The binder covers an exposed β-strand of the decarboxylase NovR from Pandoraea fibrosis, together with the loops and helices around it. Its third strand pairs with the target strand through backbone hydrogen bonds, while its helix rests on nearby leucines. Every structure here comes from a model, and every effect on binding is computed from those structures rather than measured.

Target sequence: MFIHAAVHRVAGHRVVLHTHMPYASAFTLTQAGAIDPLLSQNALRFHERITVDRTFNGLALDFGEGERIARAMGNHDVAFLGNHGIIVAGKSLAYAYDDLYFLERAAQQEVLARATGLPLRPIHDLSLARRTATQIRGEREQSDLFFASLRRMLPERQHRTQ

Starting binder: GIRIRPNKERNAVLIILEDEDFELEIFLSFENQPYSKVIDYLEDVFLFIFPDDEDVKVYKDEDGNLVVIYEDDGETETVIFKN

Predicted structure:
Amino acid sequence: MFIHAAVHRVAGHRVVLHTHMPYASAFTLTQAGAIDPLLSQNALRFHERITVDRTFNGLALDFGEGERIARAMGNHDVAFLGNHGIIVAGKSLAYAYDDLYFLERAAQQEVLARATGLPLRPIHDLSLARRTATQIRGEREQSDLFFASLRRMLPERQHRTQ
Amino acid sequence: GIRIRPNKERNAVLIILEDEDFELEIFLSFENQPYSKVIDYLEDVFLFIFPDDEDVKVYKDEDGNLVVIYEDDGETETVIFKN
């Protein structure tokens, strides 16, 4: 409750999702603290949208901690909370959950890539990365077909059986 | 479990979905619009989240209020969003 309310008040977001999804949360346990958004198309949508908050204050969160996290996020809508979990904020449930879904998939891809032990090959052209990230966001906003995004969201939430 | 916590002072709803291996907290805010102004949107959200869940009932009553009835740890809970 307090994190969600504080993030909304500071950032102006209408929907805030918080979860301990395993692949993305695993990165909160690393020195980098987050995924590398330059590794994949799933990750690239998060380029320049990620805040890493490295402060761990135990299990209980209060309003002051929520305000601190919200201020750290600024205009970013994704937060990796050190040793804890993930926050994704958005203007609609469909957009926020779409981001949450692809964030976990990007994290899973990075885990698998790093598990090979082979050198990684991130995107080095930062202007291209920024343009591509902007395109991904723009295409989502232009479609405004929230039904498709909501459909992906429902099976993931209601059918946790594996 | 499922927990649905309206916050009328903030015109917001917190929905908590959790079990042993999954938890998701969904916070919805309506920018100072009372629930009565967004009741159709809330119905769409709840029906999309729980379309065929036998443990969650979502419907409008005869006064147009949105009623959500769900099970939490074997106890039935009811949340009403006034039209």

Each trial mutates the working design, the best binder so far, and is judged against it.

## Trial 1: Arg10 and Tyr41

Together, p.Arg10Phe and p.Tyr41Phe leave predicted binding about the same. Binder Arg10, in a loop, sits near the like-charged target Arg9, and Tyr41, in the helix, grazes target Leu93. Neither phenylalanine finds a lasting partner. Any relief from repulsion may be offset by packing lost as the binder shifts. The starting design stays.

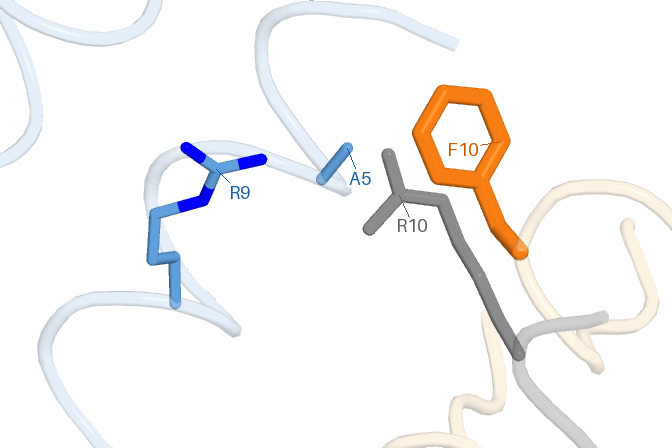
The p.Arg10Phe site, with the old side chain gray, the new one orange, and target Ala5 and Arg9 blue. These views use one predicted model apiece and draw its polar contacts as dashes; some don't hold up in repeat predictions, and the text doesn't count them.

## Trial 2: Leu24 and Ile49

The pair p.Leu24Phe and p.Ile49Val brings a large predicted loss. Binder Leu24 lies against target Tyr97, and binder Ile49 against target Leu93. With one enlarged and the other shortened, the model cannot place the binder reliably. These hydrophobic contacts may need a close fit, though either mutation could be responsible.

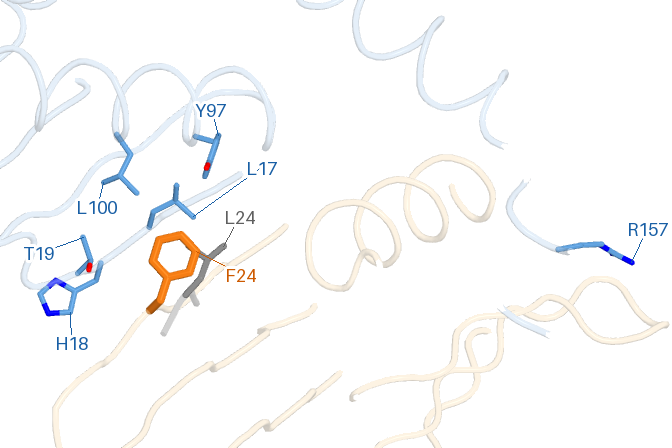
The p.Leu24Phe site, with target residues including Leu17, Tyr97 and Leu100.

## Trial 3: Phe22 and Tyr41

With p.Phe22Trp and p.Tyr41Val, the modelled interaction gets weaker. Phe22, on the binder's pairing strand, rests against target Arg157, whereas the bulkier tryptophan only brushes target Met153. Binder Val41 reaches target His13, but binder Phe48 leaves target Leu154, so the lost packing probably outweighs the new.

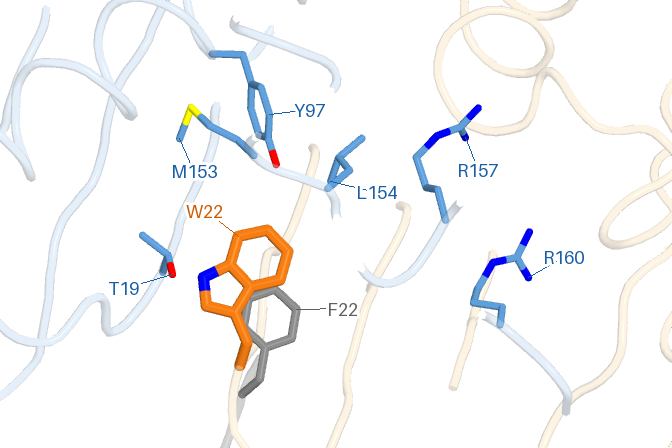
The p.Phe22Trp site, with target residues including Met153, Leu154 and Arg157.

## Trial 4: Glu23 and Pro51

Introducing p.Glu23Ser and p.Pro51Thr is expected to hurt. Serine keeps the backbone hydrogen bond to target Thr19 but loses glutamate's bond to target His20, perhaps because it is too short. In a binder loop, threonine also gives up proline's contact with target Gln158.

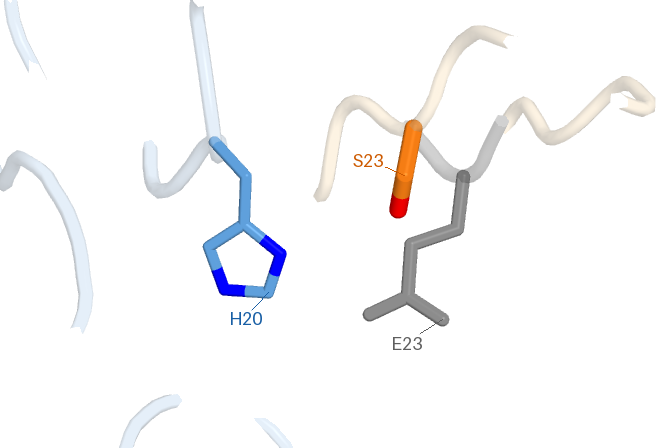
The p.Glu23Ser site beside target His20.

## Trial 5: Ile26 and Ile49

A binder carrying p.Ile26Phe and p.Ile49Gln is far less likely to bind, by the model. Both isoleucines touch target Leu93, and binder Ile26 also meets target Leu17. No dependable complex emerges, so one can only infer that a large ring or a polar amide suits this greasy patch poorly.

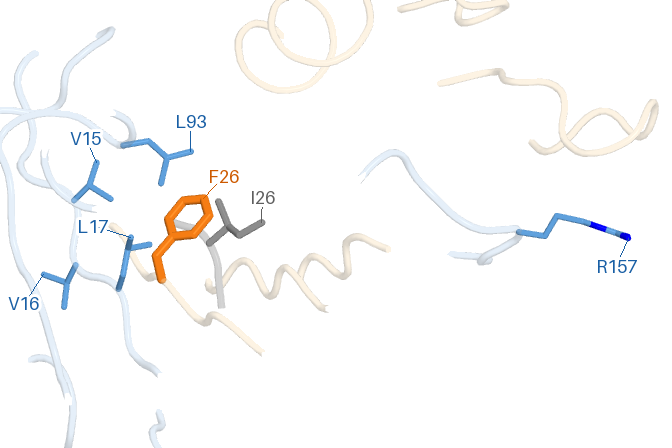
The p.Ile26Phe site, with target residues including Val15, Leu17 and Leu93.

## Trial 6: Leu17 and Glu31

Predicted binding falls sharply with p.Leu17Asp and p.Glu31Asp. Neither original residue holds the target steadily, and the variant's placement is uncertain, so contacts do not explain the loss. A charge replacing leucine in the binder's second strand might disturb its fold.

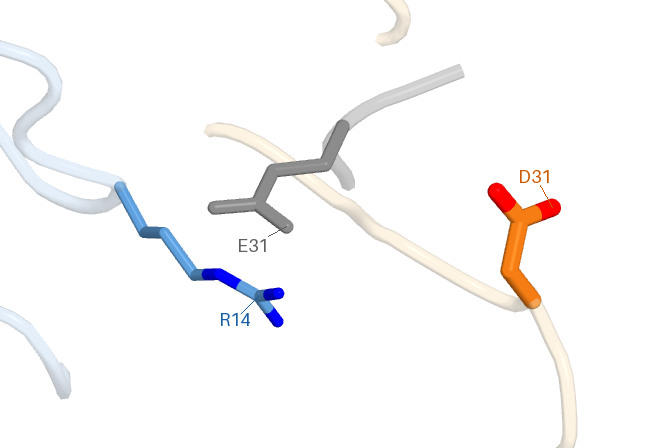
The p.Glu31Asp site near target Arg14, with the variant overlaid on the earlier pose.

## Trial 7: Leu24 and Glu25

Combining p.Leu24Lys and p.Glu25Asp is predicted to diminish binding greatly. Beforehand, binder Leu24 contacts target Tyr97, and binder Glu25 hydrogen-bonds to target His4 and pairs with the backbone of target His18. Afterwards, no convincing arrangement appears. Burying lysine's charge at a hydrophobic site is a plausible cost, and aspartate's shorter reach may contribute.

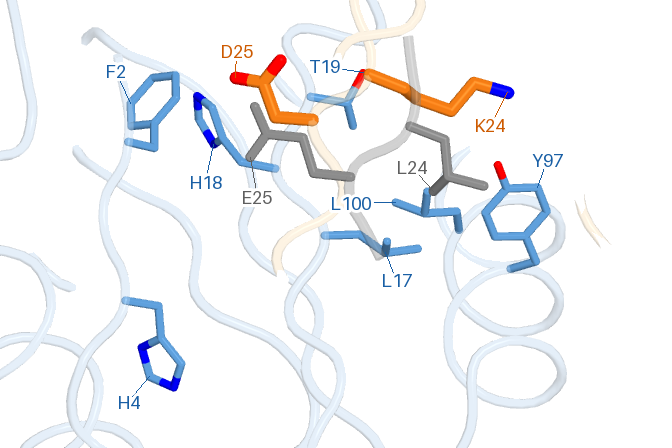
The p.Leu24Lys and p.Glu25Asp sites, with target residues including His4, His18 and Tyr97.

## Trial 8: Arg10 and Glu25

The modelled interaction holds roughly steady under p.Arg10Glu and p.Glu25Asn. Binder Glu10 removes the like-charge pairing with target Arg9 and only skims target Ala5. Binder Asn25 loses target His4 but keeps the backbone bond with target His18, suggesting that the backbone matters most here. Neither mutation is kept.

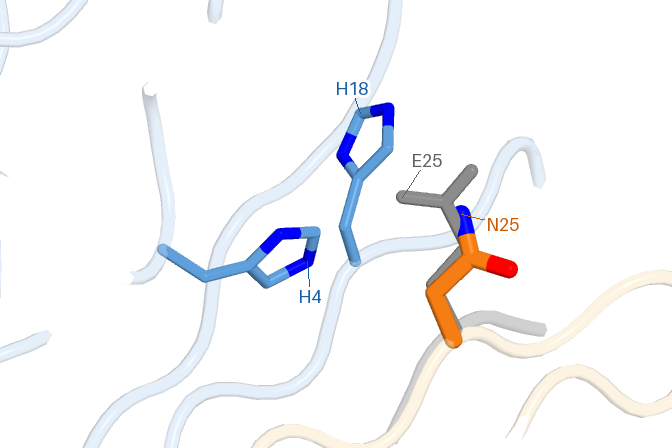
The p.Glu25Asn site with target His4 and His18.

## Trial 9: Arg10 and Leu24

The mutations p.Arg10Lys and p.Leu24Ala are expected to hurt badly. The model settles on no trustworthy pose. Lysine preserves the charge at a position that has tolerated bigger changes, so suspicion falls on alanine, probably too small to replace leucine against target Tyr97.

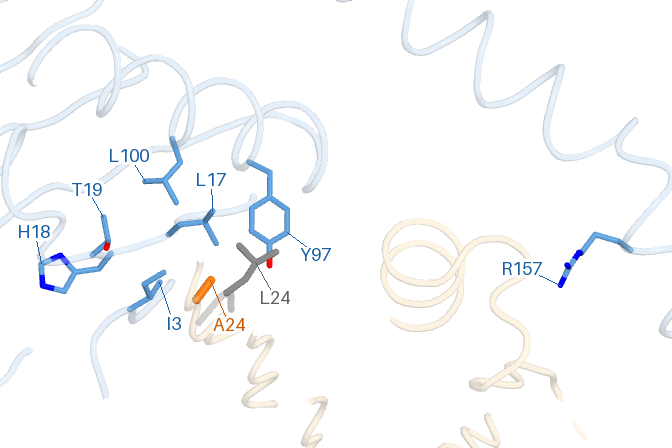
The p.Leu24Ala site, with target residues including Leu17, Tyr97 and Leu100.

## Trial 10: Glu23 and Phe48

With p.Glu23Asn and p.Phe48Ile, the modelled interaction gets stronger. Binder Asn23 keeps the bond to target Thr19, lies against target His20 and hydrogen-bonds to its backbone; an amide can both donate and accept such bonds. In the binder's helix, Ile48 retains target Leu150 but not Leu154. Their contributions cannot be separated, and both enter the working design.

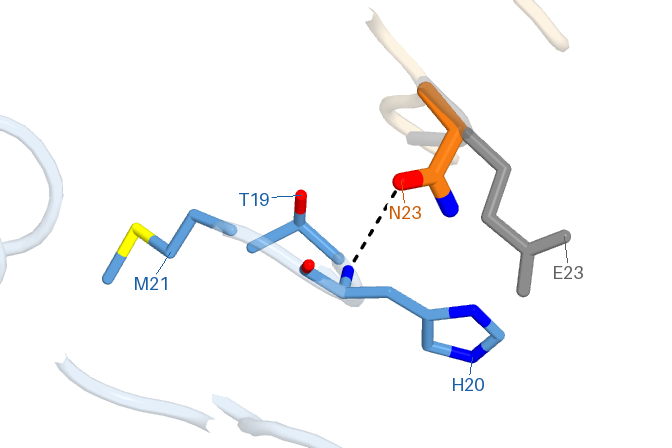
The p.Glu23Asn site with target Thr19, His20 and Met21.

## Trial 11: Glu31 and Asp52

No clear predicted change follows p.Glu31Asp and p.Asp52Asn, both in binder loops. Asp31 turns a glancing contact with target His8 into a hydrogen bond, while position 52 still has no stable partner. An exposed bond may gain little over bonding to water. Neither mutation is kept, but this tolerance points to p.Leu17Asp as the likelier problem in trial 6.

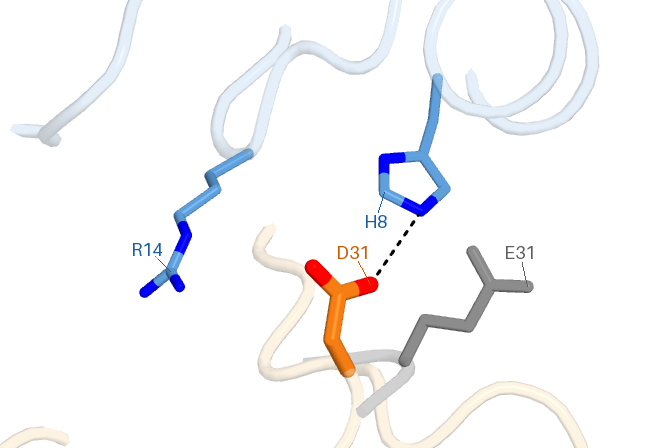
The p.Glu31Asp site with target His8 and Arg14.

## Trial 12: Asn23 and Glu25

The pair p.Asn23His and p.Glu25His gives a predicted loss. Backbone bonds to target Thr19 and His18 survive, but binder His23 touches target His20 without hydrogen-bonding to it, and binder His25 loses target His4. Since Asn25 shed the same contacts at little apparent cost, position 23 is the likelier cause.

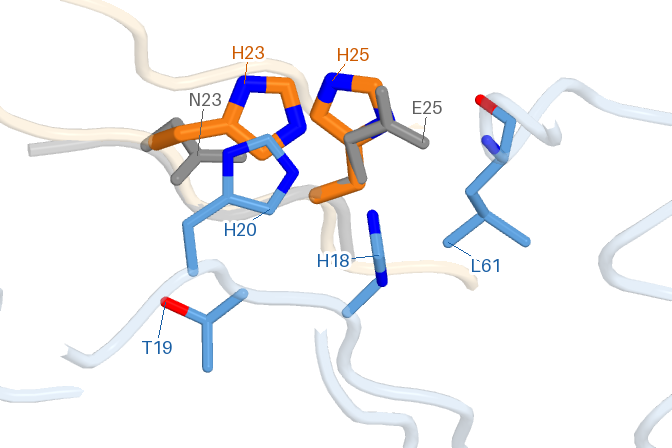
The p.Asn23His and p.Glu25His sites with target His18, Thr19, His20 and Leu61, the old binder overlaid on the new pose.

## Trial 13: Ser29 and Val58

Together, p.Ser29Phe and p.Val58Ile are predicted to boost binding. Binder Phe29 keeps the backbone bond with target Arg14 and trades serine's hydrogen bond to target His8 for packing against target Arg14, Val16 and Glu67. The binder shifts, bringing its Phe27 onto target Leu61 and Asp62. Broader aromatic packing plausibly explains the gain, although position 58, without lasting target contact in the fourth strand, could act indirectly. Both are carried forward.

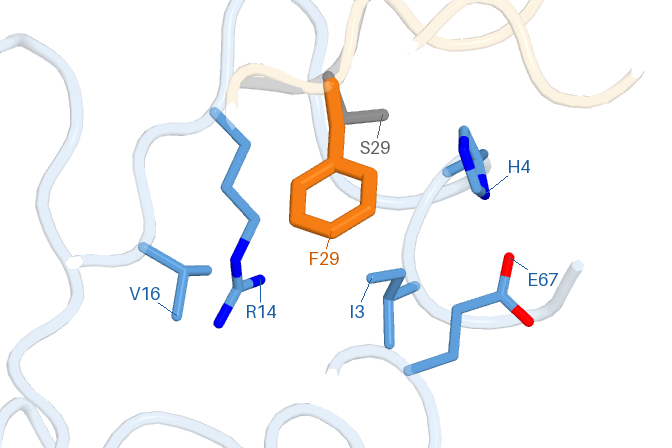
The p.Ser29Phe site with target residues including Arg14, Val16 and Glu67, the old binder overlaid on the new pose.

## Trial 14: Gln33 and Val38

Adding p.Gln33Arg and p.Val38Asp makes the design more likely to bind, by the model. In the binder's loop, Arg33 loses glutamine's faint contact with target Ala11 and Gly12, while Asp38 forms a hydrogen bond to target His13 that valine's side chain cannot make. Binder Glu31 also gains a backbone bond with target Gly12. The loop seems better anchored, and both mutations join the working design.

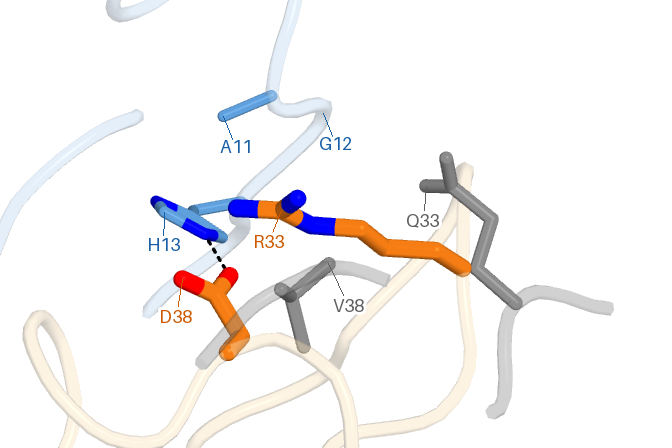
The p.Gln33Arg and p.Val38Asp sites with target Ala11, Gly12 and His13.

## Trial 15: Glu31 and Asp53

After p.Glu31Asn and p.Asp53Gly, the modelled interaction gets much weaker. Binder Asn31 loses target Gly12, and binder Phe30, Asp38 and Tyr41 all leave target His13. New packing around target Leu93, Ala94 and Tyr97 apparently cannot compensate. Binder position 53 has no steady target partner either way, but a flexible glycine could contribute by loosening the fold.

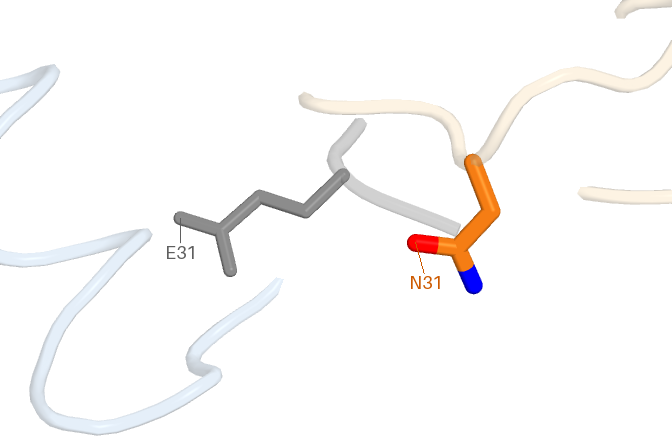
The p.Glu31Asn site, the old binder overlaid on the new pose, with no target residue near enough to draw.

## Trial 16: Asn23 and Glu25

Predicted binding is essentially unchanged by p.Asn23Glu and p.Glu25Thr. Binder Glu23 hydrogen-bonds to target Thr19 and His20, and Thr25 preserves glutamate's backbone bond and packing with target His18. The replacements appear to do much the same job, and the working design stays.

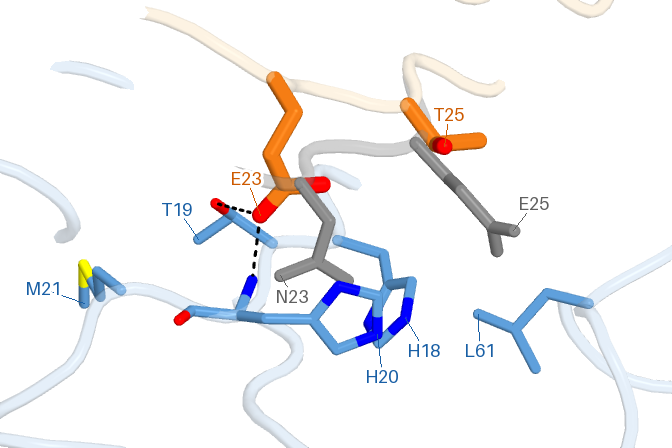
The p.Asn23Glu and p.Glu25Thr sites, with target residues including His18, Thr19 and His20.

## What the predictions favor

The best design comes from trial 14 and carries p.Glu23Asn, p.Ser29Phe, p.Gln33Arg, p.Val38Asp, p.Phe48Ile and p.Val58Ile. It is predicted to bind far better than the start, with a confidently modelled interface.

Final binder: GIRIRPNKERNAVLIILEDEDFNLEIFLFFENRPYSKDIDYLEDVFLIIFPDDEDVKIYKDEDGNLVVIYEDDGETETVIFKN

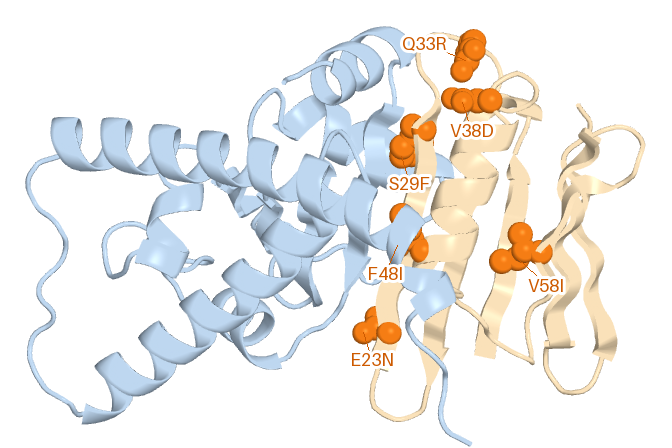
The whole final complex, with the target pale blue, the binder pale orange and the mutated side chains as orange spheres.

The predictions favor a binder strand whose positions 23, 25, 27 and 29 make backbone bonds with target Thr19, His18, Val16 and Arg14. Position 23 does best with asparagine or glutamate bonding to target His20, while 25 is more permissive. Aromatic rings at 27 and 29 cover target Val16 and the surface from Leu61 to Glu67. Further along, binder Glu31 holds target Gly12, and a hydrogen-bond acceptor at 38 joins binder Phe30 and Tyr41 around target His13.

The model also favors aliphatic side chains at binder positions 24, 26, 48 and 49, with the isoleucines meeting target Leu17 or Leu93. Leu24 has no steady contact in the final complex, yet every variant replacing it fares much worse, so it may also support the fold. Because the mutations come in pairs, the cautions are inferences: avoid resizing or adding polarity at binder positions 24, 26 and 49, putting a charge in place of binder Leu17, or pulling the loop away from target Gly12 and His13.